# Nanobody variants against a putative zinc ribbon domain-containing protein

The surface this nanobody covers on its target, a putative zinc ribbon domain-containing protein, is made of helices and neighbouring loops. Methionine, phenylalanine and isoleucine side chains lie there among polar and charged ones. Both the structures and the binding effects described here come from computation, not from measurement.

Target sequence: MKTCIACGMPMKDASEFAAGDLSKDYCVHCARPDGSMQSYTEKLDGFSSFIMKTQGLNKEVADETARNIMKTLPAWQ

Starting nanobody: QVQLVESGGGLVQPGGSLRLSCAASGFSISMWMMTWVRQAPGKGPEWIAVILVNGTIVRTDSTKGRFTISRDNAKNTLYLQMTSLKPEDTALYYCAKFSERKDDGSQRGPGTQVTVSS

Numbering is sequential along each chain and follows no antibody scheme. In the starting design, which is the first lead, CDR1 meets the target's Met1, Met9, Pro10, Lys12 and Phe47, while CDR2 meets its Pro10, Asn68, Ile69 and Thr72. CDR3 reaches target residues including Glu16, His29, Lys43, Phe47 and Phe50, and the framework rests against the target's Gln55, Leu57 and Thr65.

1. What does L52V/T56Y do in CDR2? The variant underperforms the starting design in silico. The binder's Leu52 originally lies against target Ile69, and its Thr56 against target Thr72. One replacement shortens a side chain and the other adds a ring, but the variant cannot be placed reliably on the target, so contacts do not explain the decline.

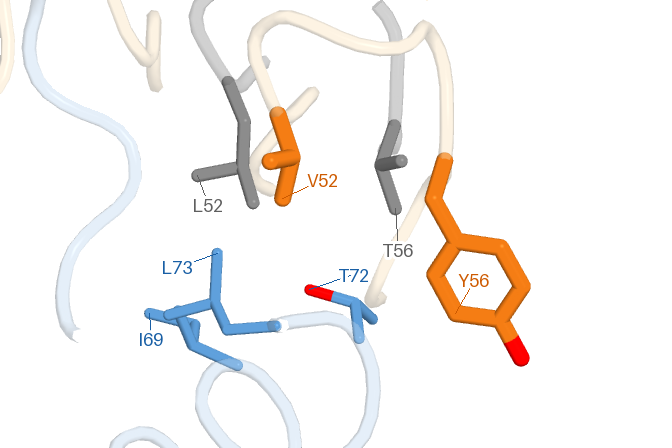
L52V/T56Y is shown beside Ile69, Thr72 and Leu73, with old side chains gray, new ones orange and target residues blue. In every panel, a dashed line is a polar contact in that particular model; the discussion ignores those that don't recur across predictions.

2. How does the design respond to R101S in CDR3? Predicted binding is essentially unchanged, and the current lead stays. The binder's Arg101 touches target Met9 and His29, hydrogen-bonds to the backbone of Pro10 and forms a salt bridge with Glu16. Serine is short and uncharged, and with the variant's pose uncertain, it is unclear why the exchange costs so little.

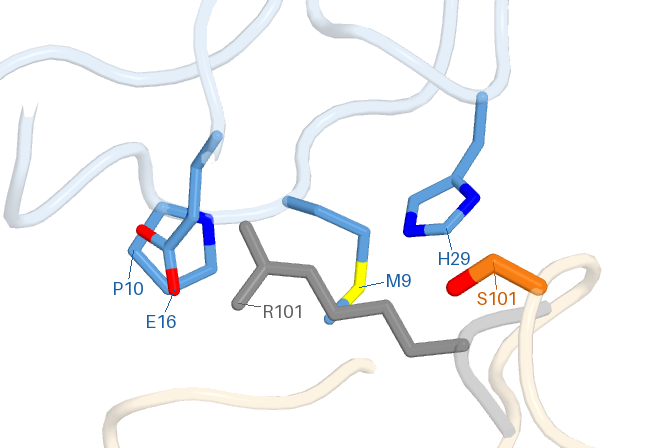
R101S is shown with target Met9, Pro10, Glu16 and His29.

3. What happens when V58Y puts an aromatic ring in CDR2? The replacement is predicted to be harmful. The binder's Val58 sits against Asn68 and Ile69 on a target helix. Tyrosine may be too bulky for a spot occupied by compact valine, though there is no dependable model of the new complex to confirm this.

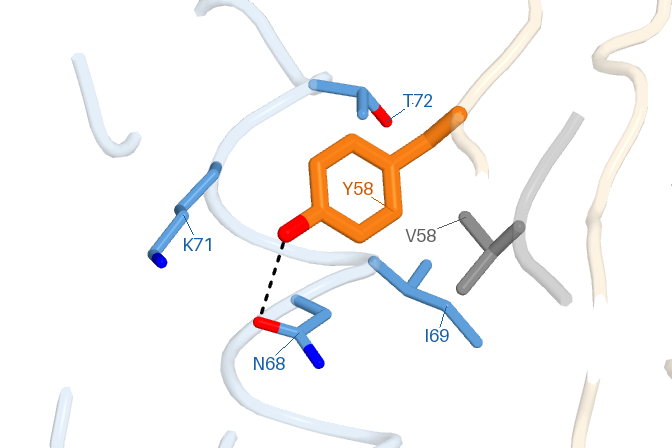
V58Y appears beside target Asn68, Ile69, Lys71 and Thr72.

4. How does V53N/V58D, which makes two CDR2 valines polar, compare? It scores below the current lead, where binder Val53 contacts target Pro10 and binder Val58 contacts target Asn68 and Ile69. Asparagine and especially aspartate are costly to withdraw from water, which could disfavor them against nonpolar neighbours. The new contacts are unresolved, however, and neither replacement can be singled out.

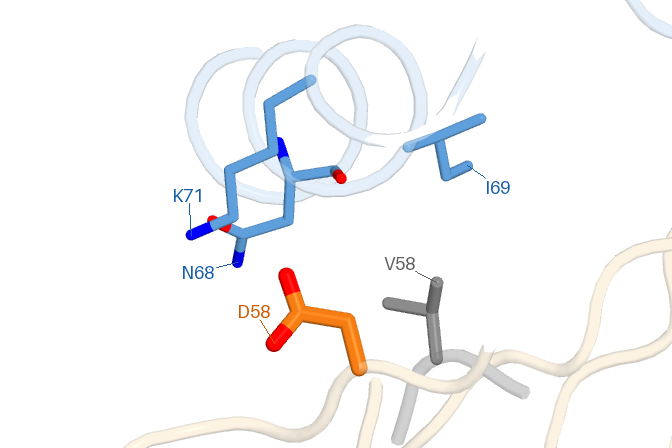
V58D is drawn with target Asn68, Ile69 and Lys71.

5. What comes of T56I/F98L, spanning CDR2 and CDR3? The pair is predicted to be harmless but offers no clear gain, and it is not kept. The binder's Ile56 touches target Thr72 just as threonine does, perhaps because both have a similar branched shape. At binder position 98, phenylalanine lies against target Phe47 and Phe50, whereas leucine meets Gln55 instead.

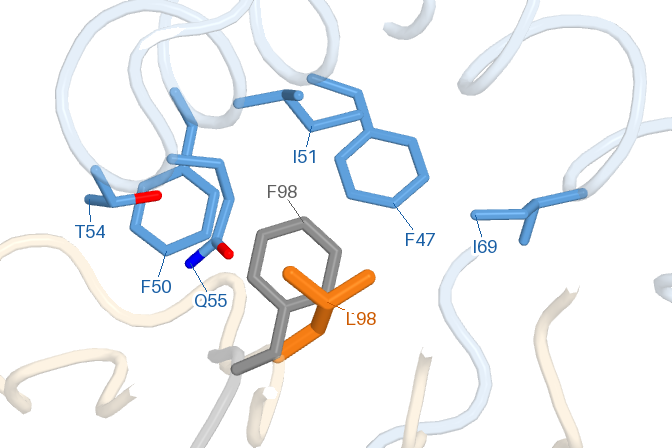
F98L is shown among target Phe47, Phe50, Thr54 and Gln55.

6. What is the effect of two new tyrosines, T35Y/F98Y? The variant scores about level with the current lead, which remains in place. The binder's Thr35 in CDR1 only grazes target Gln55, while its Phe98 meets target Phe47 and Phe50. Tyrosine preserves the ring at position 98, but the modelling leaves open where either new side chain settles.

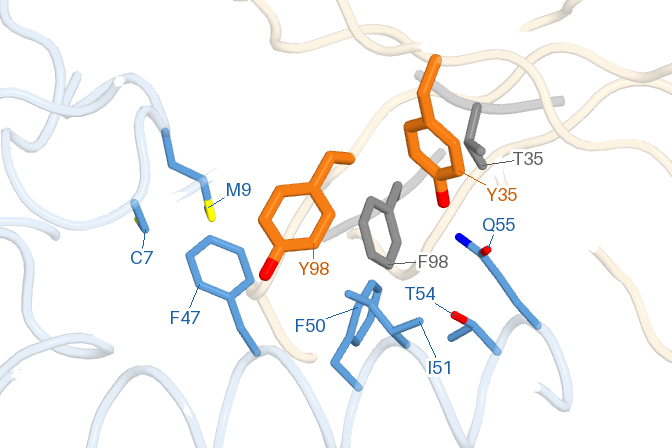
T35Y/F98Y appears with target Met9, Phe47, Phe50 and Gln55.

7. And two histidines in CDR2, N54H/V58H? Predicted binding is reduced. The binder's Asn54 has only marginal contact with target Thr72, and no trustworthy pose emerges for the histidines. Tyrosine, aspartate and histidine at binder position 58 all accompany a decline, which suggests that target Asn68 and Ile69 suit a small nonpolar partner, although only tyrosine is tested alone.

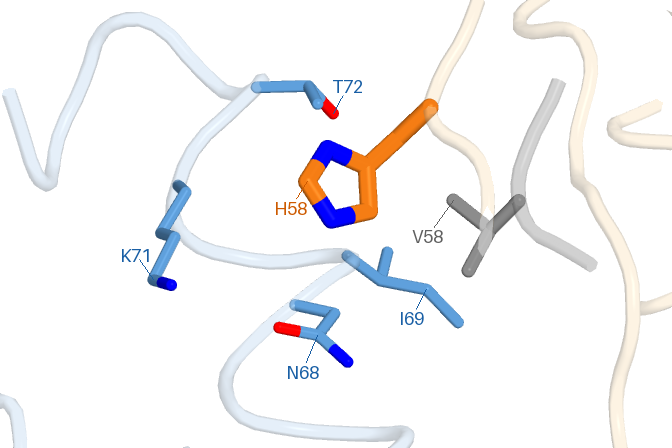
V58H is drawn beside target Asn68, Ile69, Lys71 and Thr72.

8. How does L52Y/S99R fare, with larger side chains in CDR2 and CDR3? It underperforms in silico. In the current lead, binder Leu52 leans on target Ile69, and binder Ser99 brushes target Met9 and Phe50. Crowding by tyrosine or a charge near nonpolar groups could be responsible, but the variant's placement is too uncertain to tell.

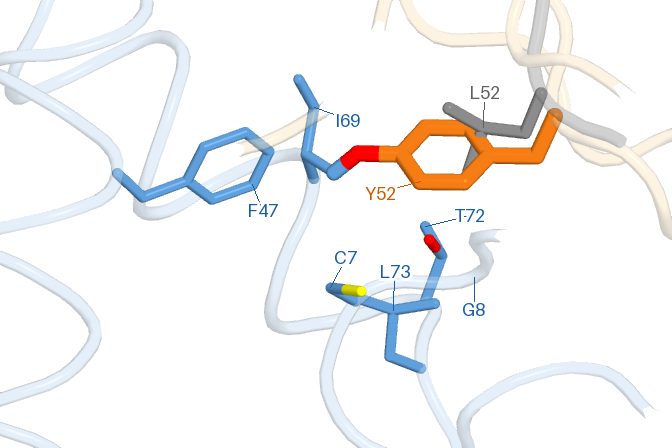
L52Y is shown with target Phe47, Ile69, Thr72 and Leu73.

9. What if T56R/R101S adds an arginine to CDR2 and takes one from CDR3? This variant scores below the current lead, still the starting design. Since R101S alone makes little difference, the cost probably comes from T56R or from the combination. A long, charged side chain may fit beside target Thr72 less well than threonine or isoleucine, though no reliable structure shows it.

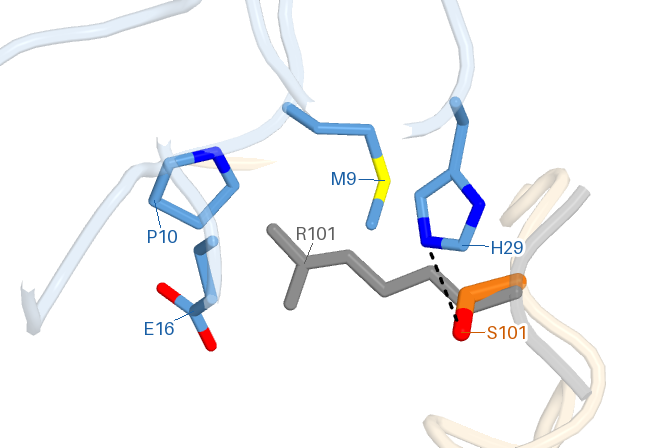
R101S appears beside target Met9, Pro10, Glu16 and His29.

10. Where does F98L/E100V leave CDR3? Predicted binding is improved, and the variant becomes the current lead. The binder's Leu98 keeps contact with target Phe47 and trades Phe50 for Gln55. At binder position 100, valine gives up glutamate's salt bridge to target Lys43 and its contact with Phe50, retains Phe47, and reaches Cys7 and Met9. The framework's Pro45 also picks up target Gly56. These largely nonpolar surroundings plausibly suit valine better than a carboxylate, but the two replacements arrive together and share the credit.

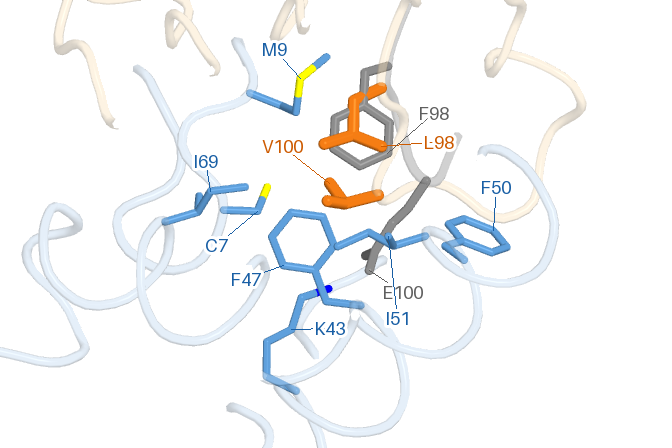
F98L/E100V is shown among target Cys7, Met9, Lys43, Phe47 and Phe50.

11. What follows when V100Y enlarges that same CDR3 side chain? The variant outperforms the current lead in silico and takes its place. The binder's Tyr100 holds on to target Cys7 and Met9 and exchanges Phe47 for His29 and Phe50. Its broad ring probably spans the sulfur-containing and aromatic side chains better than valine can. Elsewhere, binder Trp32 shifts from target Met9 to Pro10, and binder Met33 and Val53 gain target Met9 and Thr3, respectively. Binder Met31 loses its contact with target Pro10, as does binder Leu52 with target Ile69.

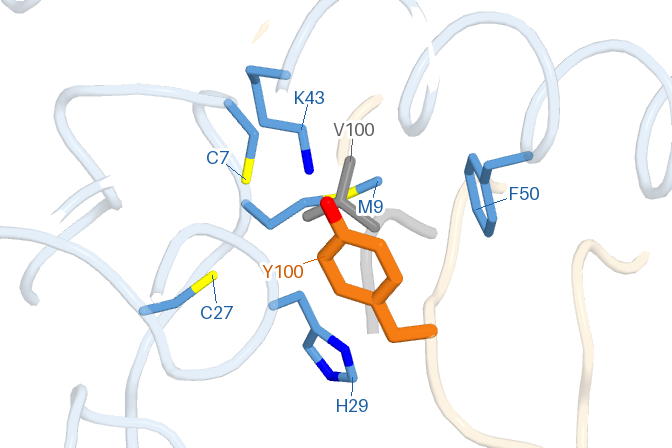
V100Y is shown with target Cys7, Met9, His29 and Phe50, with the old binder laid onto the new pose.

12. What does T35D/R101H bring to CDR1 and CDR3? The pair is predicted to be very harmful. At binder position 35, aspartate skims target Gln55 much as threonine does, so it adds a charge with no evident partner. The binder's His101 touches target His29 but lacks arginine's salt bridge to Glu16. Several contact shifts that accompany V100Y also reverse. Either the unpaired charge or the missing bridge could account for the drop.

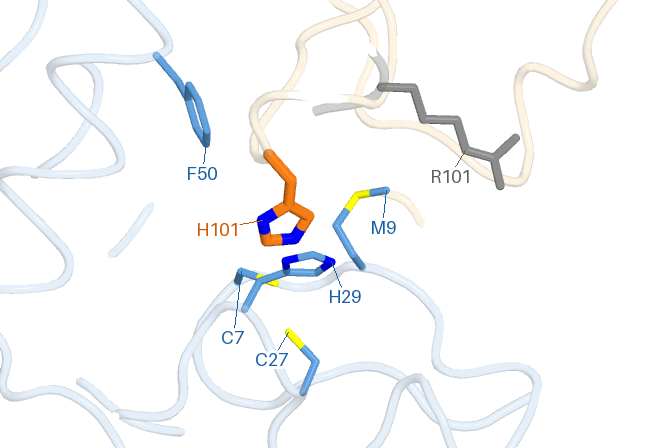
R101H is shown near target Cys7, Met9 and His29, with the old binder superimposed on the new pose.

13. How do the new charges of M31D/S106K play out? Together they are predicted to be helpful, and both pass into the current lead. In CDR1, Asp31 keeps methionine's contacts with target Met1 and Lys12 and adds a salt bridge to that lysine. In CDR3, Ser106 touches target Thr54, whereas Lys106 finds no lasting partner. The new charge pair is the likelier explanation, though neither replacement is tested alone.

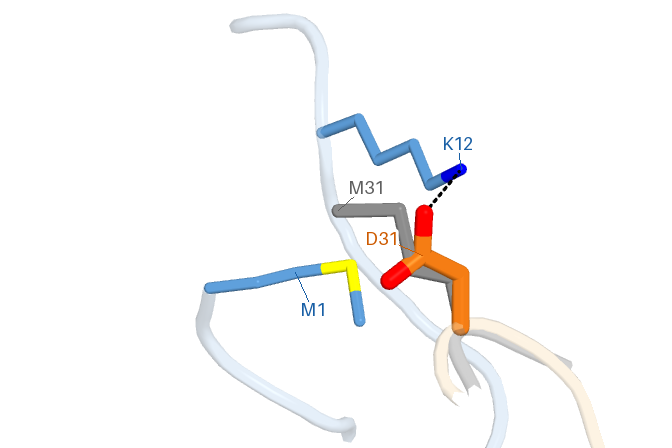
M31D is drawn beside target Met1 and Lys12.

14. What about L52T on its own in CDR2? It scores far below the current lead. By now, binder Leu52 makes only glancing contact with target Ile69, Thr72 and Leu73, and threonine retains just the light touch on Thr72. Further away, binder Asp31 loses both its contact and its salt bridge with target Lys12, and binder Met33 loses target Gly8. Leucine may therefore help seat neighbouring CDR1, a role that its own sparse contacts would not reveal.

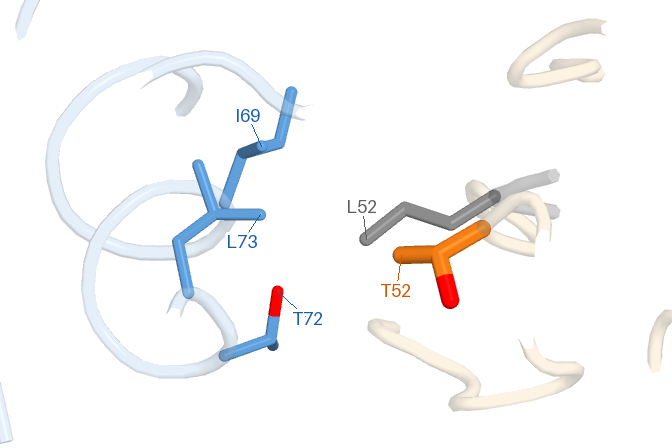
L52T appears with target Ile69, Thr72 and Leu73.

15. How does CDR3 take Y100E/R101S? Predicted binding is sharply reduced. The binder's Glu100 still meets target His29 and Phe50, but no longer Cys7 or Met9. In the current lead, binder Arg101 bridges to target Asp13 and Glu16, despite the like charge of Lys12 nearby, whereas serine makes no consistent contact. Binder Met33 also parts from target Gly8 and Ile69. Nonpolar contact and charge pairing are lost together, so either may contribute.

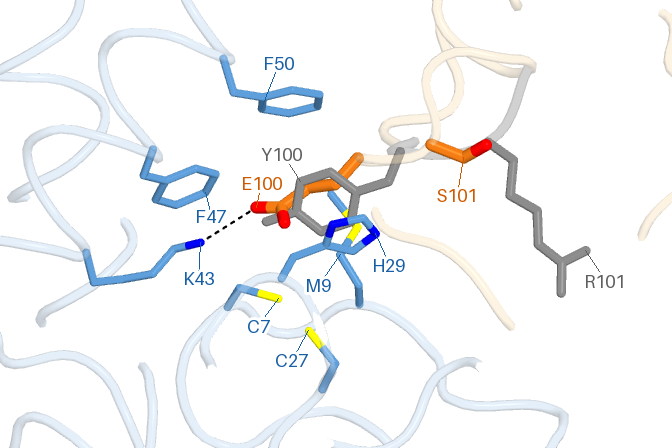
Y100E/R101S is shown among target Cys7, Met9, His29 and Phe50.

16. What is the result with glycine instead, in Y100E/R101G? The variant heavily underperforms the current lead in silico. It removes the ring that meets target Cys7, Met9, His29 and Phe50, along with the charge that pairs with target Asp13 and Glu16. Glycine might also loosen CDR3, but without a credible pose the new contacts are unknown.

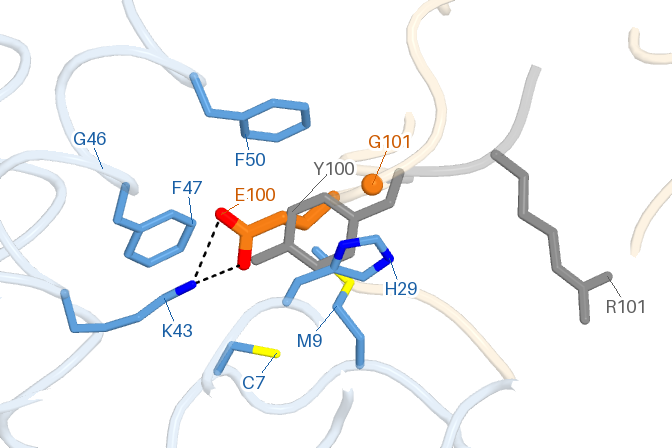
Y100E/R101G is drawn with target Cys7, Met9, His29 and Phe50.

17. What does Y100E do when the binder keeps Arg101? Alone, it is predicted to be very harmful. The binder's Glu100 touches target His29 and Phe50 and gains a salt bridge to Lys43, but gives up Cys7 and Met9. Binder Met33 trades target Gly8 and Ile69 for Phe47, and binder Arg101 loses its bridge to target Asp13. The new salt bridge apparently cannot repay the loss of the ring's nonpolar contacts and the shifts that come with it.

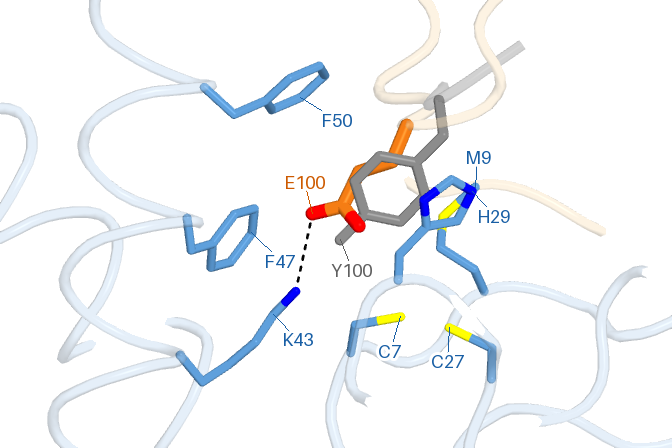
Y100E appears beside target Cys7, Met9, His29, Lys43 and Phe50.

The best design overall is variant 13, which carries M31D/F98L/E100Y/S106K relative to the start. It scores far above the starting design, and its interface is predicted with confidence.

Final nanobody: QVQLVESGGGLVQPGGSLRLSCAASGFSISDWMMTWVRQAPGKGPEWIAVILVNGTIVRTDSTKGRFTISRDNAKNTLYLQMTSLKPEDTALYYCAKLSYRKDDGKQRGPGTQVTVSS

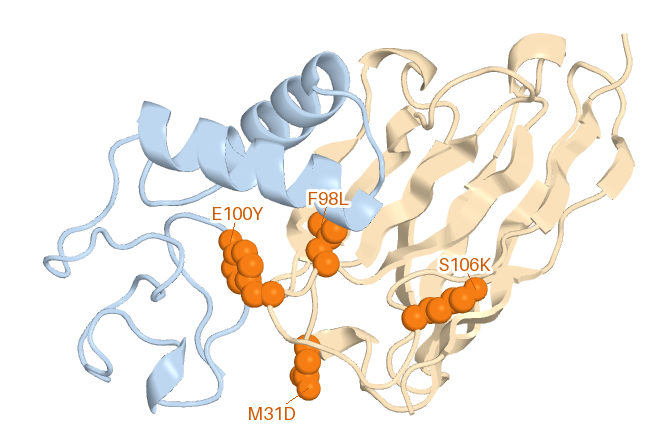
The whole final complex shows the target in pale blue and the binder in pale orange, with side chains that differ from the start as orange spheres.

Against this target, the predictions most clearly favor an aromatic side chain at binder position 100, where tyrosine covers target Cys7, Met9, His29 and Phe50. Nonpolar neighbours extend that patch: binder Leu98 meets target Met9, Phe50 and Gln55, binder Met33 meets target Gly8, Met9 and Ile69, and binder Trp32 meets target Pro10 and Lys12. Charge appears useful where aspartate at binder position 31 faces target Lys12 and arginine at binder position 101 faces target Asp13 and Glu16. That evidence is weaker, since the aspartate is never tested alone and the arginine is dispensable in the starting design.

In CDR2, the predictions favor leucine at position 52 and compact, branched side chains along the target helix, with valine at 58 and threonine or perhaps isoleucine at 56. They argue against threonine at 52 and tyrosine at 58 and, less directly, against other bulky or charged replacements at these three sites. They also strongly disfavor glutamate at binder position 100, even when it forms a salt bridge.